Swapping side chains on a minibinder for a UPF0310 protein

The target was UPF0310 protein SAMN05444679_12085, from Pseudomonadota.

Target sequence: MNRRNWIAIASAEHARRGRDHAGLGFMQVGHGKLAPLRRLAPGDRVAYYAPATVLHGTDKLQSFVSIGVVQKGEPYEADMGGGFVAWRRDVGYVAAQEAPILPLIDHLDFVEDPKRWGYKLRFGLLEVSDHDIHLIAGAMNASIRALDL

Starting binder: SEEEYEVLMEIFDIADEVAPYSPELASEFYNIAFAYIWGEESLEKIKEKLEKAKEKYIKVMKKYAGNY

The predicted pose of the binder on its target:
């Protein structure tokens, strides 16, 4: 019963779309790739980090925009329109507030060097410690119980 | 590790630099890094792929940037 914890990276527009999906929320990683989704298991926690509001945007949003629990089921294909197919997993997003990452930098375990804090956030999907997911959930006012933390 | 950091940062730096001239080649470099990051290939394997891909990068930079 050791559940893993993850930061996923996407523009806020993309992450909010998965969060706000009618019915059960979803996640996509690496522009709809399958391989990173196979690293996740039901019960894992995922927080979405958005460096910018839109893909290739120049604003510094630099915030966590959603947090939730990976749901049962395997990755599945979704038709994105125009012949584009993306892989998804279902996520039970919990009530949360978007929260900036900058106040957390000095306290996050995955940040080995504060001067390089953005480095691993280019990975698309990053496994993080229980400490880190608790810190993120706290900053987002997300229910610790709802995340089974 | 410091080796992991150096390899990945080199790949990202090259991809970022070449992207204005060849988005296709930039994508090739990004995919090399992600194969390692997402657990599909070893660090040693992507170092091998990086060295091969650098020949294309050098040719592109000579053609469009006038350096090398």
């Amino acid at each position: 019963m050791n559940r893993r914890n993850w930061i996923a990276i996407a523009s806020a527009e993309h992450a909010r779309r998965g969060r706000d999906h009618a019915g059960l929320g979803f996640m996509q990683v690496g522009h709809g790739k399958l391989a990173p989704l196979r690293r996740l298991a039901p019960g894992d926690r995922v927080a979405y980090y958005a460096p910018a509001t839109v893909l290739h945007g120049t604003d510094k949003l630099q915030s966590f925009v959603s947090i939730g629990v990976v749901q049962k089921g395997e990755p599945y294909e979704a038709d994105m329109g125009g012949g584009f197919v993306a892989w998804r997993r279902d996520v039970g997003y919990v009530a949360a507030q978007e929260a900036p990452i900058l106040p957390l930098i000095d306290h996050l375990d995955f940040v080995e060097d504060p001067k390089r804090w953005g480095y691993k956030l280019r990975f698309g999907l990053l496994e993080v410690s229980d400490h880190d997911i608790h810190l993120i959930a706290g900053a987002m006012n997300a229910s610790i119980r709802a995340l089974d933390l | 590790s410091e080796e992991e950091y150096e390899v990945l940062m080199e790949i990202f730096d090259i991809a970022d630099e070449v992207a204005p001239y060849s988005p296709e080649l930039a994508s090739e470099f990004y995919n090399i890094a992600f194969a390692y990051i997402w657990g599909e290939e070893s660090l040693e394997k992507i170092k091998e792929k990086l060295e091969k891909a650098k020949e294309k990068y050098i040719k592109v930079m000579k053609k469009y940037a006038g350096n090398y």

All the structures and binding effects here were computed rather than measured, and they could be mistaken.

In this binder, F34Y was predicted to boost binding. F34, on the binder's second helix, had rested against the target's F123. Tyrosine kept that contact and also reached the target's G30, so its hydroxyl probably extended the fit without giving up the aromatic ring. This mutant became the reference.

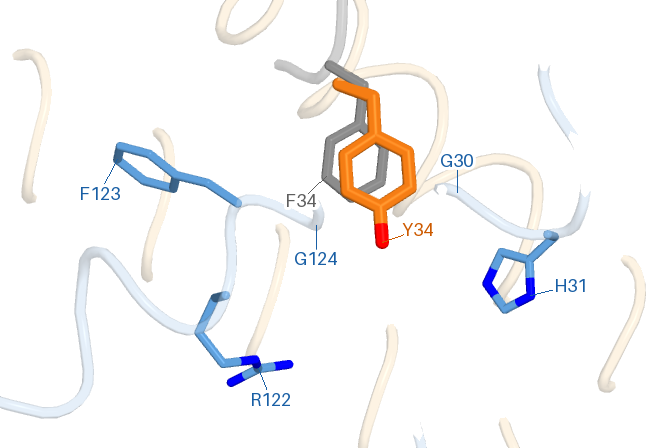
F34Y beside target residues G30, H31, R122, F123 and G124, with the old side chain gray, the new one orange and the target blue. Dashes in these pictures mark polar contacts in a single prediction; the text follows the consensus of the predictions, so the two can differ.

Next came Y30E, and predicted binding improved greatly over the reference. Y30, also on the second helix, had only grazed the target's H56 and R122. Glutamate formed a salt bridge with R122 and hydrogen bonds to the target's H31 and H56, while the binder's Y34 gained contact with H31. An acid seems well suited to this cluster of hydrogen bond donors and positive charge. The swap was carried forward.

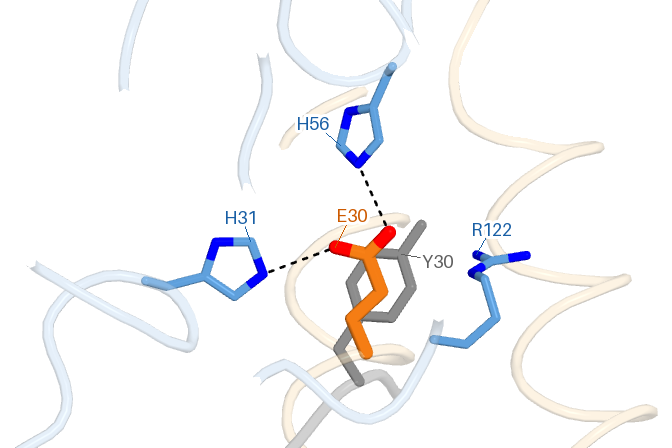
Y30E with the target's H31, H56 and R122.

For the L8D mutant, the computed strength of binding shrank sharply. L8, on the first helix, had nestled against the target's Y119 and F123. With aspartate there, the binder took a different pose, in which D8 hydrogen bonded to the target's H56. A small charged group was presumably a poor substitute for leucine against aromatic rings.

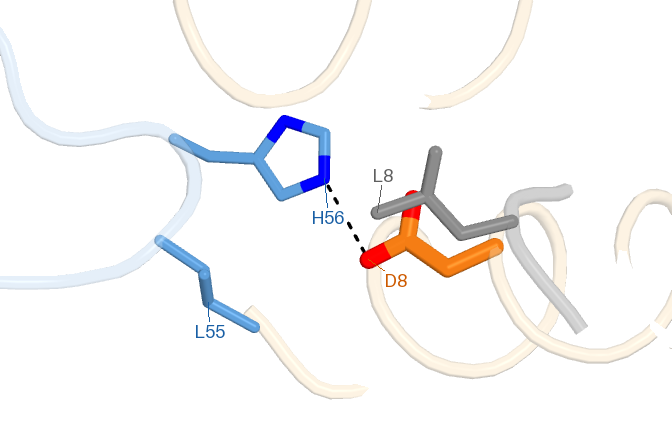
L8D near the target's L55 and H56, with the old binder laid onto the new pose.

The modelled interaction of the Y5Q mutant was much weaker than that of the reference. Y5, on the first helix, had lain against the target's R116 and Y119, but glutamine touched only Y119. The binder's E2 also lost its salt bridge to R116, and its L8 lost contact with Y119. The tyrosine may have been holding this end of the helix in place.

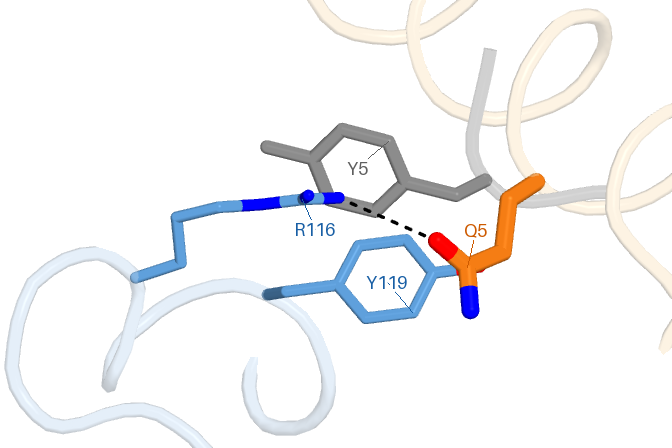
Y5Q with the target's R116 and Y119.

Together, E2L and E30V were predicted to reduce binding greatly. Both swaps replaced an acid with a hydrophobic side chain, removing the partners of the target's R116 and R122. No reliable pose emerged, so the new contacts were unknown, and the loss could not be pinned on either swap.

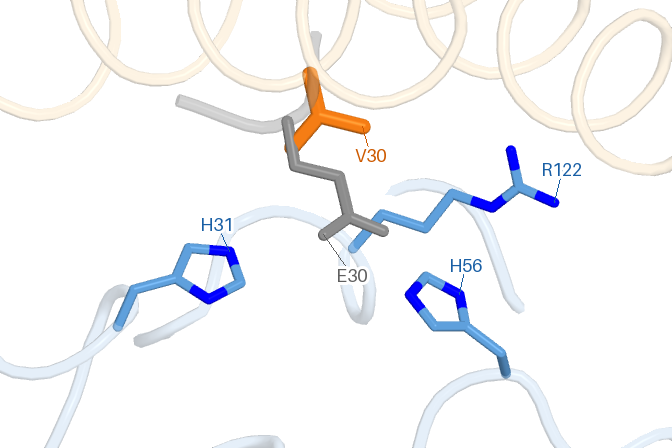
E30V with the target's H31, H56 and R122.

With Y5W, predicted binding deteriorated badly relative to the reference. Tryptophan touched the target's Y119 and F123 but left R116, and the salt bridge from the binder's E2 disappeared again. A few contacts appeared elsewhere, but the binder's Y34 came off F123 and its W38 lost a hydrogen bond to that residue's backbone. The larger ring apparently disturbed the surrounding fit.

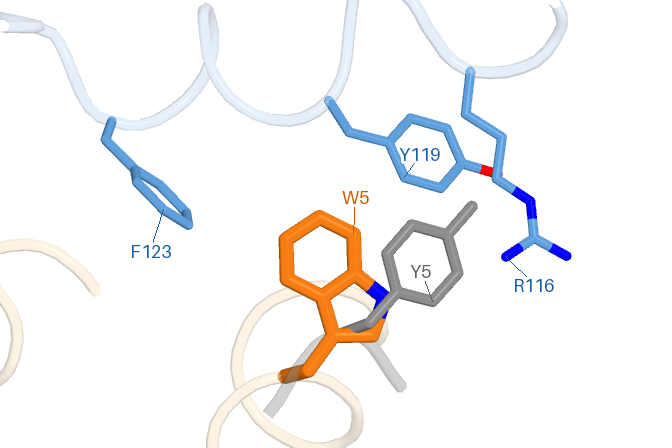
Y5W with the target's R116, Y119 and F123.

For the Y5E mutant, the expected strength of binding fell steeply. An acid might seem a natural partner for the target's R116, yet glutamate hardly touched either R116 or Y119. As with glutamine, the binder's E2 lost its salt bridge and its L8 slipped off Y119. Tyrosine's size and flat shape seemed to matter more here than opposite charge.

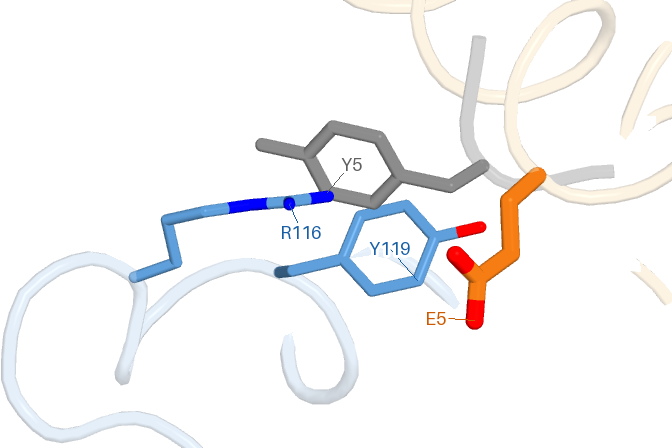
Y5E with the target's R116 and Y119.

The mutant carrying E30F and E40L lost much of the reference's predicted strength. The binder's E40, in a loop, had rested on the target's A35, while E30 had tied into the target's H31, H56 and R122. There was no trustworthy pose to inspect. Phenylalanine cannot make those polar bonds, which is a plausible cause, though E40L may have contributed.

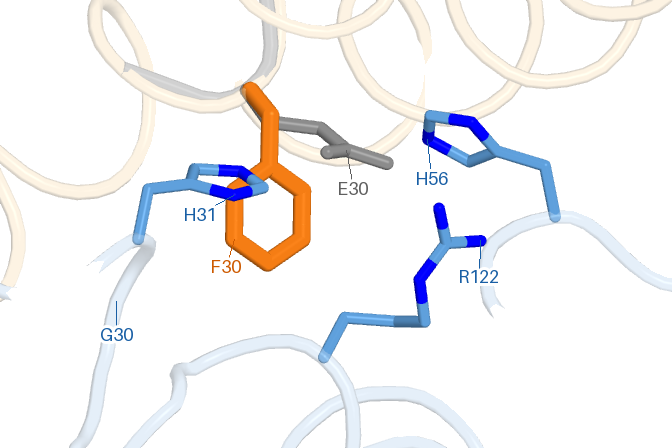
E30F near the target's G30, H31, H56 and R122, with the mutant laid onto the earlier design's pose.

In this binder, Y5R plus N31D cut predicted binding drastically. N31, on the second helix, had only brushed the target's G30, H31 and K33. The pose was too uncertain to read. Arginine at position 5 could have been repelled by the target's R116, but this mutant alone could not separate the two swaps.

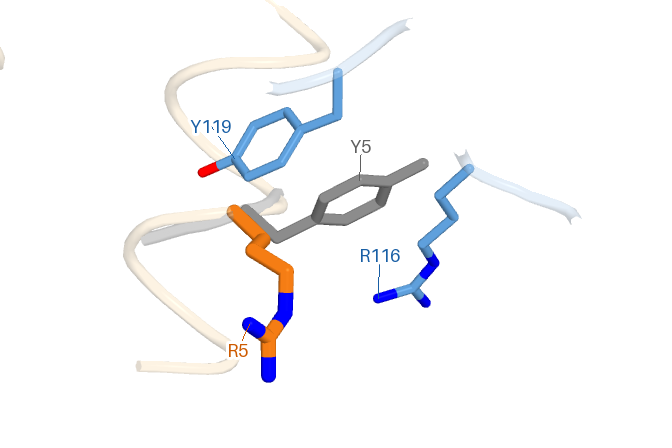
Y5R near the target's R116 and Y119, with the mutant laid onto the earlier design's pose.

L8Y was paired with D16E, and modelled binding dropped far below the reference. Tyrosine kept leucine's contact with the target's F123 but not with Y119. At position 16, also on the first helix, glutamate preserved aspartate's salt bridge to the target's R122. Although the binder's Y5 and M9 found new contacts, its E2 and E30 both lost their salt bridges. Either larger side chain could have nudged the interface out of alignment.

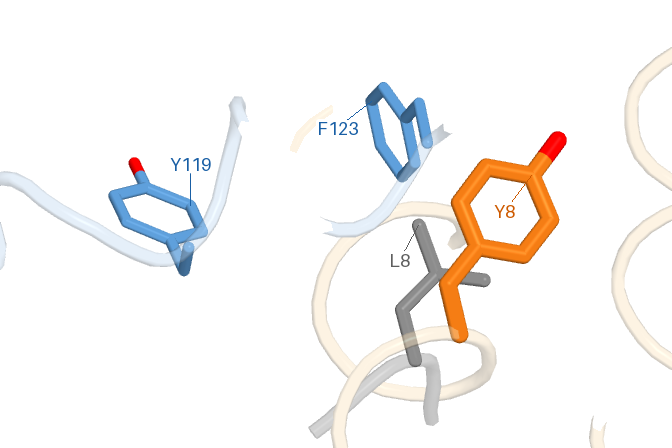
L8Y with the target's Y119 and F123.

For the mutant with L8M and F12Y, the predicted strength of binding shrank considerably. Methionine lost the target's F123 and only skimmed Y119. Y12, on the first helix, lay against the target's R122 as phenylalanine had, and added a hydrogen bond to its backbone, but the binder's W38 lost its bond to the F123 backbone. The poorer packing at position 8 may explain the result, though neither swap was tested alone.

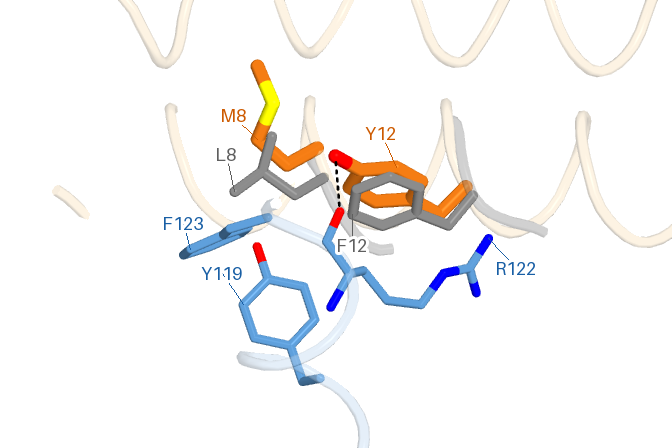
F12Y and L8M with the target's Y119, R122 and F123.

With S27D and N31D, the computed interaction gained strength over the reference. S27, on the second helix, had simply touched the target's H31, whereas D27 also hydrogen bonded to it and to the target's H56. The binder's D31 bonded to the same H31 and formed a salt bridge with the target's K33. The binder's E30 gave up its bond to H56, but overall the extra acids seemed to complement this histidine and lysine patch. The pair shared the credit and entered the reference, which also suggested that Y5R had been the trouble in the earlier N31D mutant.

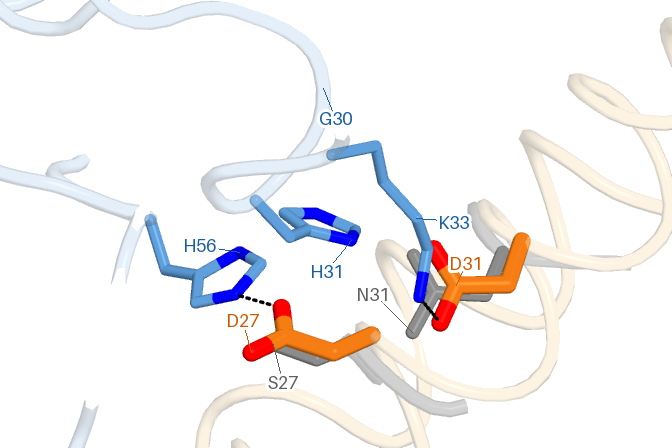
N31D and S27D with the target's G30, H31, K33 and H56.

Combining D27T and E30K was predicted to reduce binding. Threonine still touched the target's H31 but made neither of aspartate's hydrogen bonds. Lysine had no salt bridge to the target's R122 and only grazed its H31, L55 and H56. The binder's D31 lost its hydrogen bond too, so the two swaps together dismantled much of the polar network.

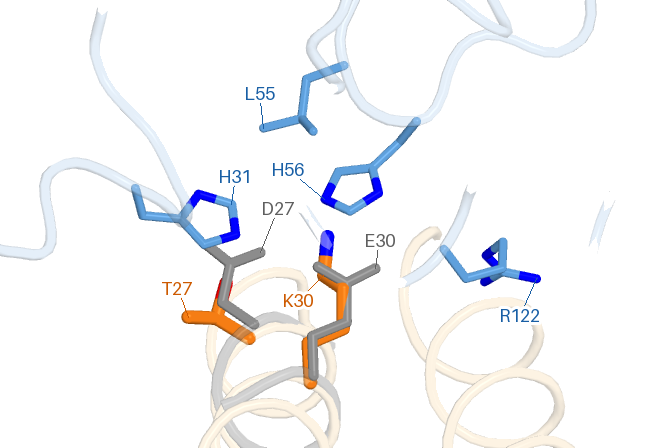
E30K and D27T with the target's H31, L55, H56 and R122.

E30Y restored the starting residue, and predicted binding deteriorated sharply against the reference. Tyrosine again made only glancing contact with the target's H56 and R122. Beyond the loss of glutamate's own bonds, the binder's D27 lost its hydrogen bond to the target's H56, and its D31 lost the one to H31. The neighboring acids evidently could not stand in for E30 and may have depended on it for their placement.

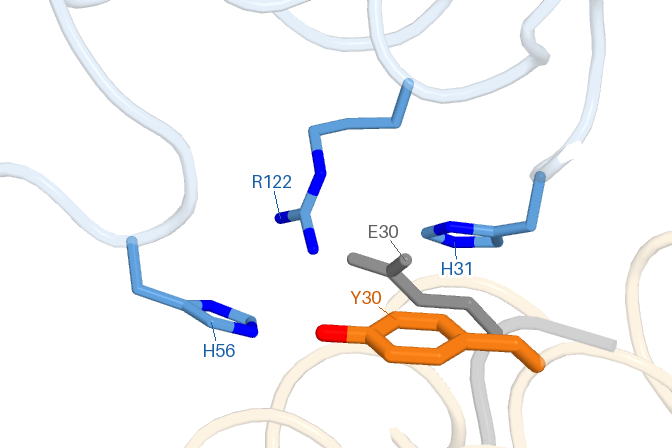
E30Y with the target's H31, H56 and R122.

For the D16Q mutant, the modelled strength of binding fell a long way. Neutral glutamine scarcely reached the target's R122, with which aspartate had formed a salt bridge. That arginine instead paired with the binder's D13 and the backbone of its F12, abandoning E30. D16 may therefore have helped hold R122 where both helices could use it.

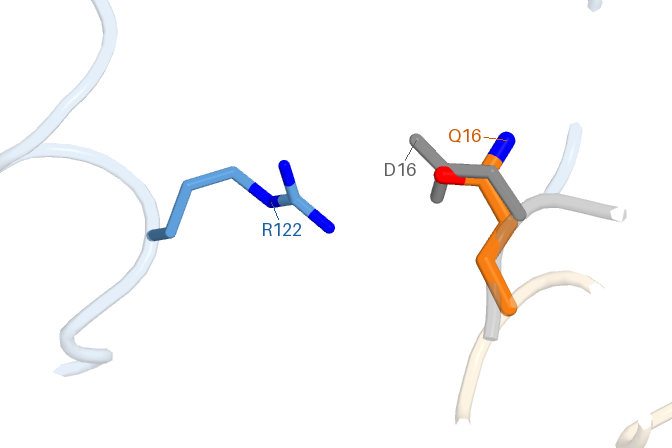
D16Q with the target's R122.

The predicted interaction of the mutant with E2W and E30H was far weaker than the reference's. These swaps took away the acids facing the target's R116 and R122, as E2L and E30V had, and again no dependable pose was found. Histidine can form hydrogen bonds but lacks glutamate's negative charge, although its effect could not be separated from that of tryptophan.

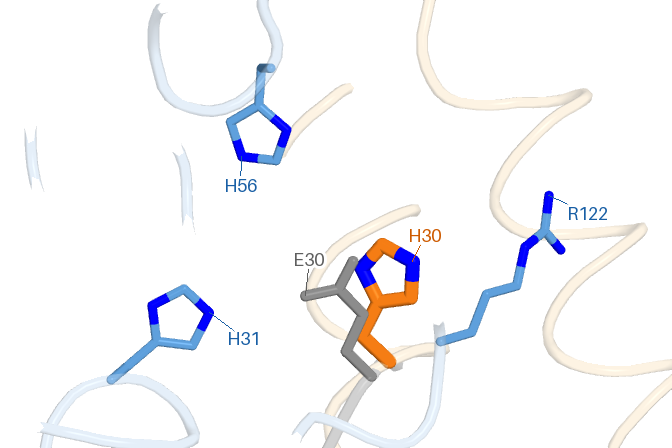
E30H with the target's H31, H56 and R122.

In this binder, F12R was expected to weaken binding substantially. Arginine still lay against the target's R122 and hydrogen bonded to its backbone, but it brought two positive charges close together. The pose shifted, drawing the start of the first helix toward the target's E112 and costing the binder's A19 and D27 their contacts with the target's H56. Repulsion was a likely cause.

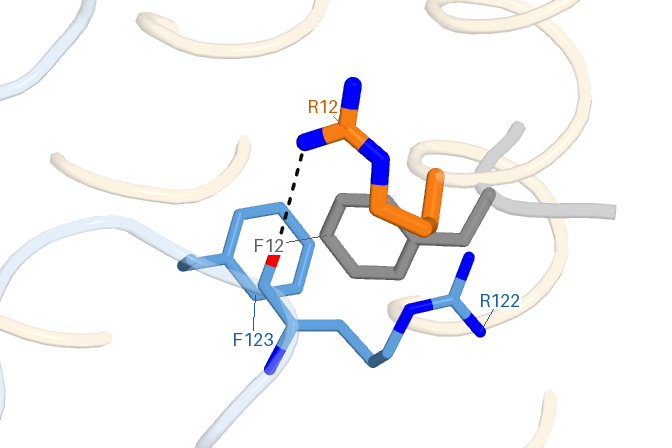
F12R with the target's R122 and F123.

With D16I and D31Q, computed binding declined steeply from the reference. Isoleucine hardly met the target's R122, and the binder's E30 lost its salt bridge there, as it had with the other swaps of D16. Glutamine touched the target's K33 but made no salt bridge to it and no hydrogen bond to the target's H31. The binder's D27 lost contacts as well, and either swap could have contributed to the decline.

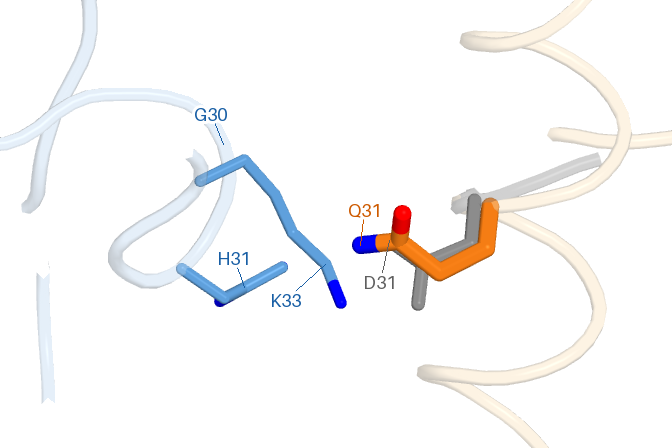
D31Q with the target's G30, H31 and K33.

The best design carried F34Y, Y30E, S27D and N31D, all on the second helix. Its interface was modelled with confidence, and it was predicted to bind far better than the starting binder.

Final binder: SEEEYEVLMEIFDIADEVAPYSPELADEFEDIAYAYIWGEESLEKIKEKLEKAKEKYIKVMKKYAGNY

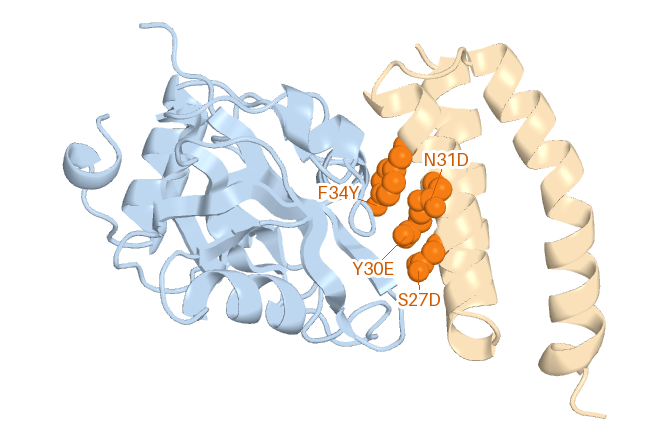
The whole final complex, with the target pale blue, the binder pale orange and the side chains that differ from the start as orange spheres.

For this target, the predictions favor acids facing its basic and histidine side chains. On the binder, that means glutamate at 30 and aspartate at 16 around the target's R122, and aspartates at 27 and 31, supported as a pair, for its H31, H56 and K33. Binder E2 supplies a salt bridge to the target's R116, though it was never swapped alone.

The predictions also favor closely fitted aromatic and hydrophobic side chains. Binder Y5 and L8 cover the target's R116, Y119 and F123 between them, F12 lies against R122, and Y34 spans F123 and G30. The binder's M9, I37 and W38 add packing but were not varied. The changes to avoid are removing the acids around R122, placing positive charge beside the target's arginines, putting charge at position 8, and replacing Y5, even with another aromatic. An added hydrogen bond was no guarantee of better predicted binding when existing contacts were lost along the way.